# Changes to a minibinder against a Catenibacterium flavodoxin domain-containing protein

Target sequence: MNIAIVYSHTSKYAHILASQMAKTARTQAIPFQDFDFHAHVDLLVLGFDCPCFGKPKEVEQFIMHLNRHYVKNIALFSTFMFSSKALDDISDLCMKQDLPLMREQYCCKLPIELHAHLSDNAINGGVIYVDDMINICRDYY

Starting minibinder, 79 residues: GLREELERNGHRYLLRTELEEREFNGEPFTPAAVISTDLDDPSANDVIFKLPEPSSDAEALERGRRYVRRILTREELLQ

The site was a target strand and its flanking helices. Binder residues D46, I48 and K50 paired backbone to backbone with target K109, C107 and Q105. On one side, binder R22 and F24 met the target helix running from D88 to K96. On the other, binder Y67, R70 and I71 met the helix carrying N121, I128 and D132.

All structures and binding effects here come from computation rather than experiment. Each mutant was made from, and compared with, the best design so far, called the parent.

## K50N

Binder K50, on the pairing strand, lay against target Q105 and formed a salt bridge with D88. With K50N engineered in, the target was predicted to find the binder an essentially unchanged partner, and the parent stayed. N50 kept the backbone pairing and added a hydrogen bond to Q105, which may have offset the lost salt bridge.

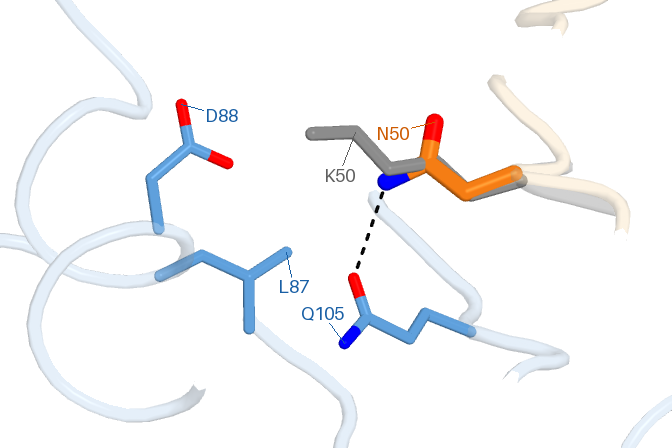
K50N, with the old side chain in gray, the new one in orange and target L87, D88 and Q105 in blue. In every panel, a dashed line is a polar contact in that particular model; the text goes by what most predictions agree on, which may be fewer bonds.

## R63L

R63, in the binder's first helix, only grazed target E104. The bottom line on R63L was greatly improved predicted binding, and the mutant became the parent. L63 made no consistent target contact, so the contacts do not explain the gain. Leucine may have helped the helix settle against the rest of the binder.

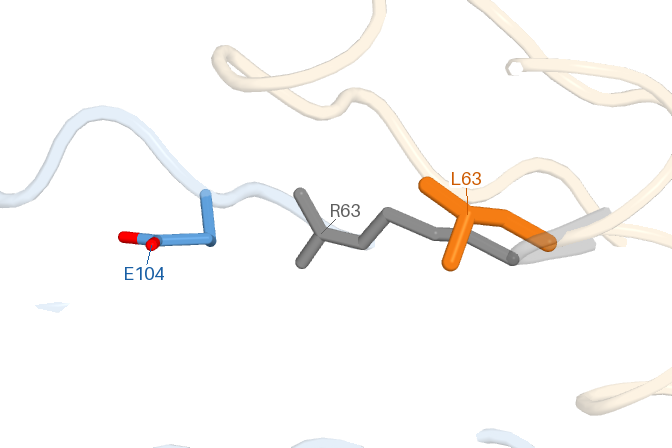
R63L beside target E104.

## N45S

Binder loop residue N45 hydrogen-bonded to target K109, S119 and N121 and rested against L118 and A122. The binder bearing N45S was predicted to stick about as well as the parent, and was not kept. Serine lost the packing but retained bonds to K109, S119 and N121, which apparently sufficed, perhaps helped by new salt bridges elsewhere.

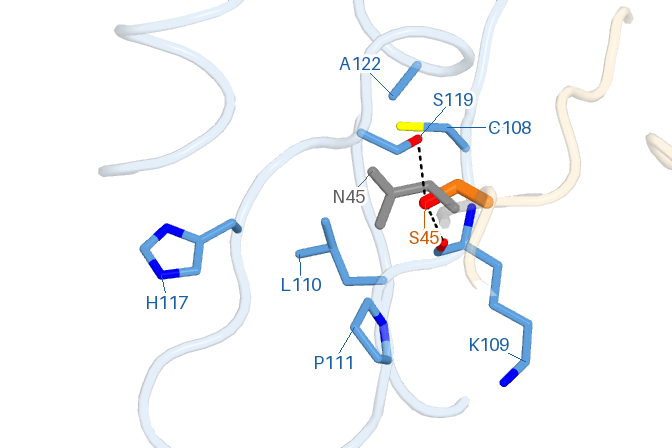
N45S among target C108, K109, L110, P111, H117, S119 and A122.

## R70P

R70, late in the binder's first helix, leaned on target I128 and paired its charge with D132. The R70P change sharply decreased computed affinity and was dropped. P70 lost those contacts and only brushed target N124. Proline also lacks the backbone NH that a helix relies on, so it probably distorted this segment.

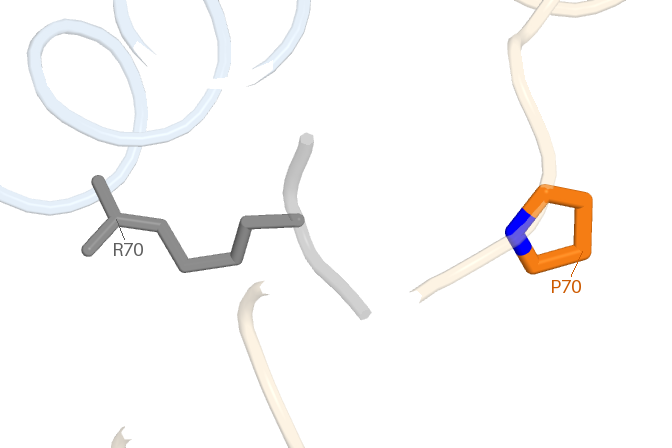
R70P, with the parent superimposed on the mutant's pose.

## F24H

F24, on the binder's third strand, sat against target M95. Introduced into the parent, F24H produced a large loss in predicted binding and was discarded. H24 still touched M95, but its polar ring was probably a poor match for the greasy methionine side chain.

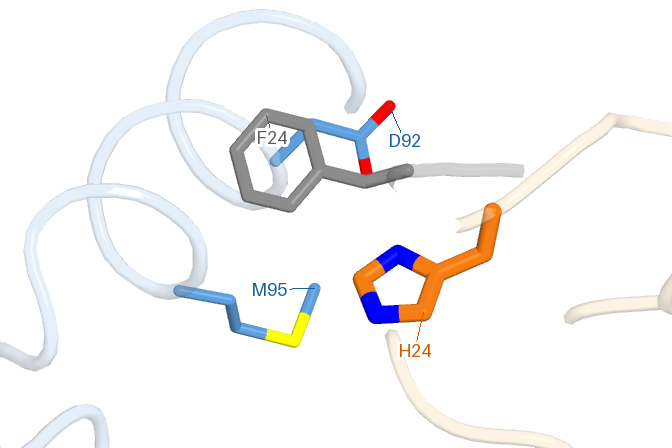
F24H near target D92 and M95, with the parent overlaid on the new pose.

## V47F

Binder V47, on the pairing strand, nestled among target Y106, N121 and A122. With V47F built in, the target was expected to find the binder a much looser partner, so valine stayed. F47 touched Y106 and N121 but lost A122, and binder P52 came away from target R103. The ring was likely too bulky for this space, and salt bridges gained elsewhere did not compensate.

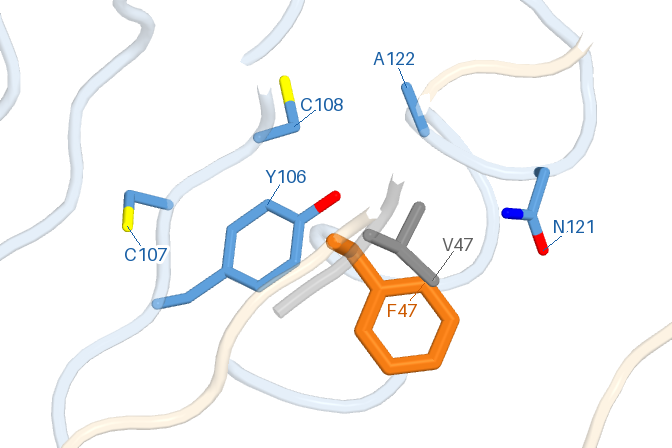
V47F with target Y106, C107, C108, N121 and A122.

## A44V

Binder loop residue A44 made glancing contact with target S119 and N121. For A44V, the bottom line was predicted binding about unaffected, and the parent was retained. V44 had no lasting target contact, suggesting that its extra bulk found nothing to fill.

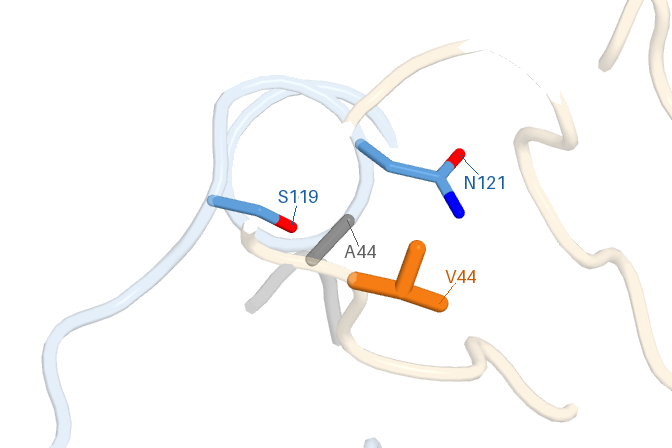
A44V near target S119 and N121.

## L78F

L78, in the binder's second helix, just reached target N124. The binder bearing L78F was modelled as sticking less well than the parent and was set aside. F78 held no regular contact with the target. So small a difference in contacts hardly explains the loss, though the ring may have disturbed the helix's own packing.

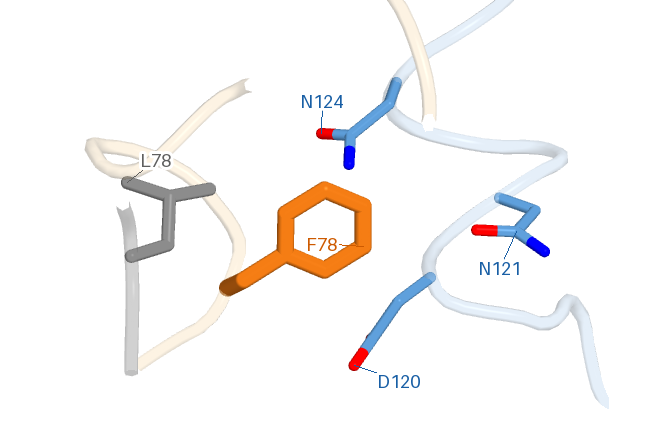
L78F near target D120, N121 and N124, with the parent superimposed on the new pose.

## F49N

Binder F49, on the pairing strand, covered target Y106 and G125. The F49N change did not appreciably alter computed affinity and was not carried forward. N49 traded that packing for a hydrogen bond to target E104, while binder E59, R66 and R70 gained salt bridges to target R103, E104 and D131, respectively. These polar contacts may have made up for the ring.

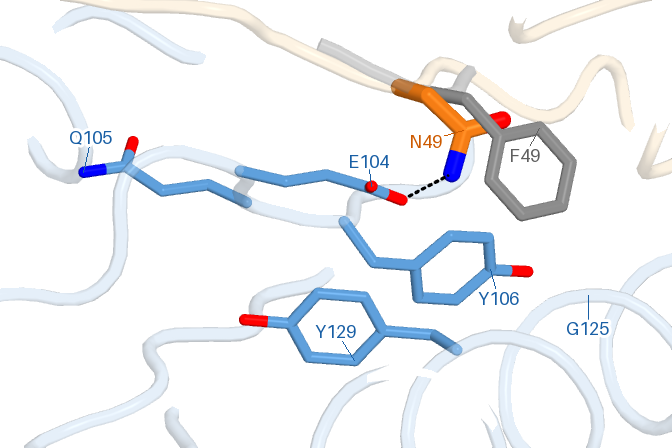
F49N with target E104, Q105, Y106, G125 and Y129.

## R22N

R22, on the binder's third strand, formed salt bridges with target D88 and D92. Placed in the parent, R22N produced no net shift in predicted binding, and arginine stayed. N22 no longer engaged the target, which suggests that those salt bridges were dispensable in this parent.

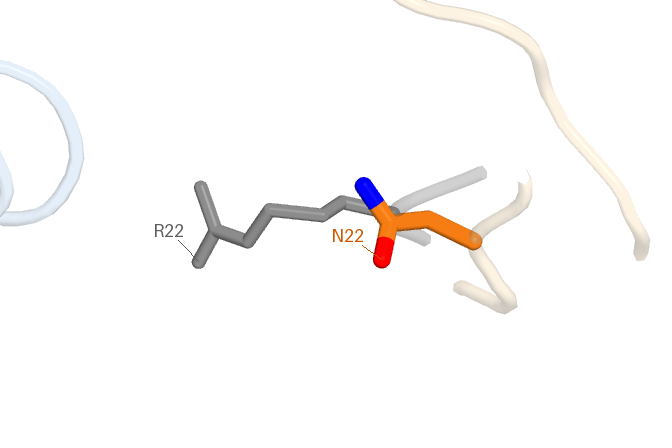
R22N, with the parent overlaid on the mutant's pose.

## P54E

P54, in the binder loop after the pairing strand, had no persistent target contact. With P54E engineered in, the target was predicted to find the binder a tighter partner, and the change joined R63L in the parent. E54 only skimmed target R103, while binder K50 gained packing against target L87. Attraction to the arginine's positive charge, or a more flexible loop, could account for the gain.

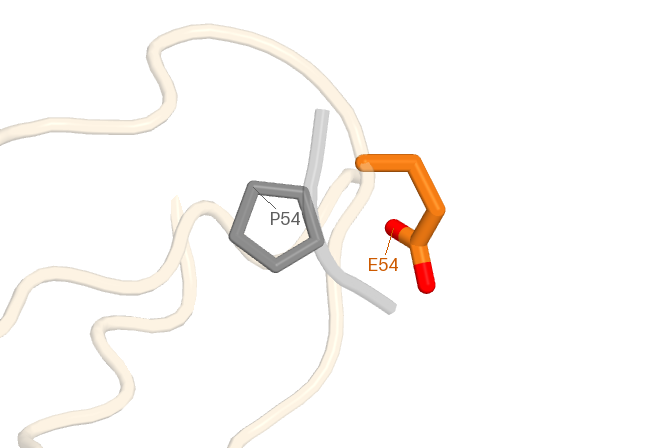
P54E, with the previous binder laid over the new pose.

## I71H

I71, in the loop between the binder's helices, lightly touched target N121, N124 and I128. The bottom line on I71H was poorer predicted binding, and it was dropped. H71 settled against N124, while binder Y67 shifted from target N121 and G125 toward Y129 and D132. Histidine may have nudged the neighbouring helix into a less favorable position.

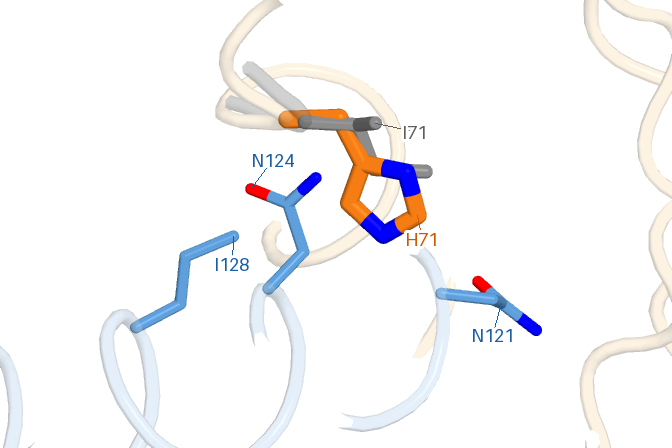
I71H beside target N121, N124 and I128.

## P52A

Binder P52, just past the pairing strand, rested on target R103 and Q105. The binder bearing P52A was predicted to stick better than the parent and replaced it. A52 stayed against R103 and made a backbone-to-backbone hydrogen bond with it. Alanine has the NH that proline lacks, so it likely extended the strand pairing. Binder L51 also reached R103, and binder D38 bonded to target N121, although some other contacts were lost.

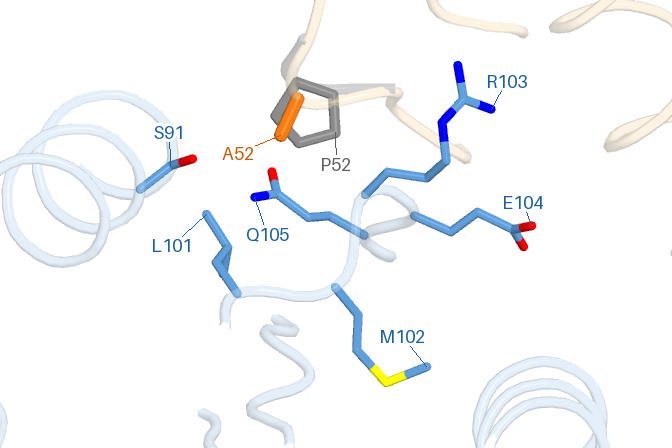
P52A with target S91, L101, M102, R103, E104 and Q105.

## F24I

In this parent, binder F24 lay across target D92, M95 and K96. The F24I change left computed affinity about the same and was not adopted. I24 touched the same residues. Taken with F24H, this suggests that hydrophobicity mattered more here than having a ring.

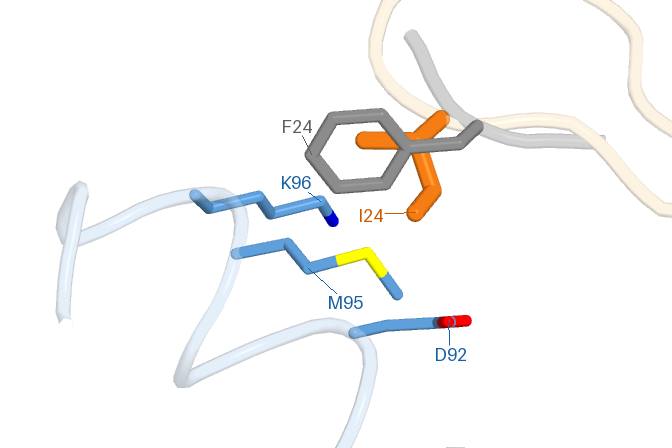
F24I against target D92, M95 and K96.

## N25Y

Binder loop residue N25 scarcely met target K96. Introduced into the parent, N25Y produced no net difference in predicted binding and was left out. Y25 lay against K96, but a contact with a flexible lysine at the rim was probably worth little.

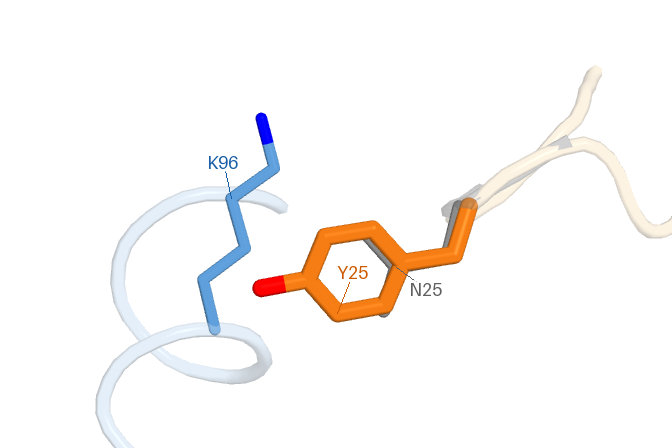
N25Y beside target K96.

## S36A

S36, on the binder's fifth strand, had no stable contact with the target. With S36A built in, the target was expected to find the binder much the same partner, and the parent stood. A36 did not engage the target either, which probably explains the small effect, although binder K50 lost a hydrogen bond to target S84.

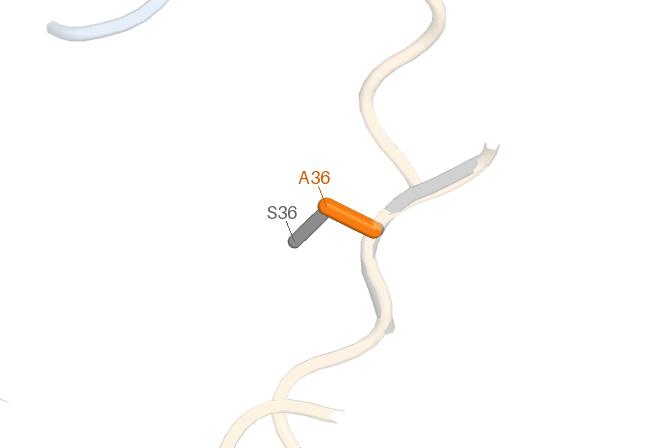
S36A, with no target residue near enough to show.

## R22V

Binder R22 still formed salt bridges with target D88 and D92, and in this parent also bonded to the D88 backbone. The bottom line on R22V was weaker predicted binding, so it was rejected. V22 lost those contacts, and binder R66 and R70 lost salt bridges to target E104 and D131. Since R22N had given up its contacts at no evident cost, this position may prefer a polar side chain, or the newer parent may have depended more on arginine.

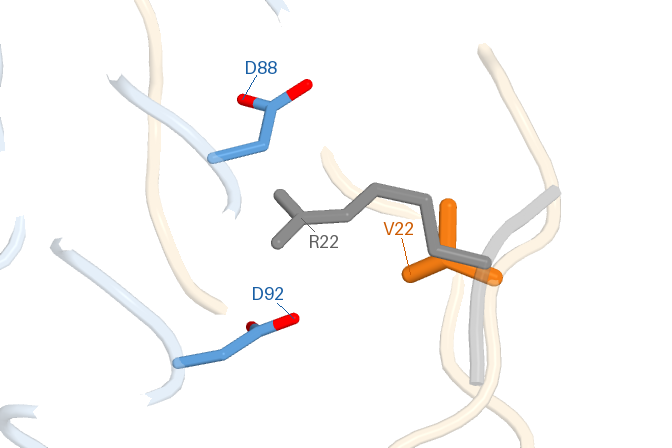
R22V near target D88 and D92.

## P52A/P54E/R63L

The best design carried P52A/P54E/R63L: GLREELERNGHRYLLRTELEEREFNGEPFTPAAVISTDLDDPSANDVIFKLAEESSDAEALELGRRYVRRILTREELLQ

It was predicted to bind far better than the starting design, and its interface was modelled with confidence. In this complex, binder L63 lay against target E104, and binder L51, A52, E53 and E59 gathered around target R103.

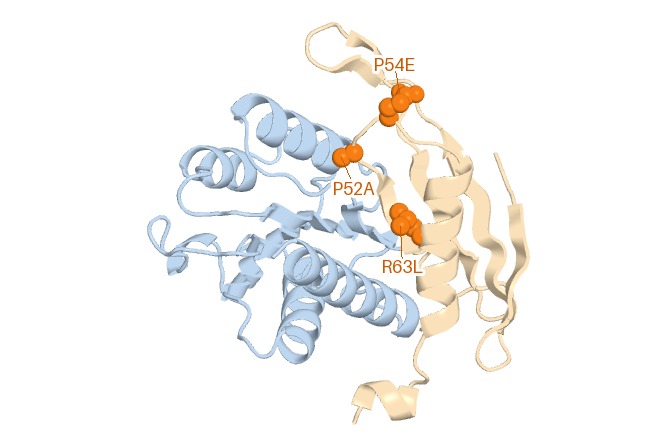
The whole final complex, with the target in pale blue, the binder in pale orange and the P52A/P54E/R63L side chains as orange spheres.

## What the target wants from a binder

The predictions favored a binder whose residues 46 to 52 paired with the target backbone from K109 to R103, with a compact valine at 47 and a free backbone NH at 52. They preferred glutamate to proline at binder position 54, near target R103, and strongly preferred leucine to arginine at 63, for reasons the contacts left unclear.

On the flanks, they favored a hydrophobic side chain, phenylalanine or isoleucine, at binder position 24 against target M95, and a polar one at 22. Arginine at binder position 70 suited target I128 and D132. Binder positions 25, 36, 44, 45, 49 and 50 each tolerated the one substitution tried. The changes to avoid, by these predictions, were proline at 70, histidine at 24 and phenylalanine at 47, followed by histidine at 71, phenylalanine at 78 and valine at 22.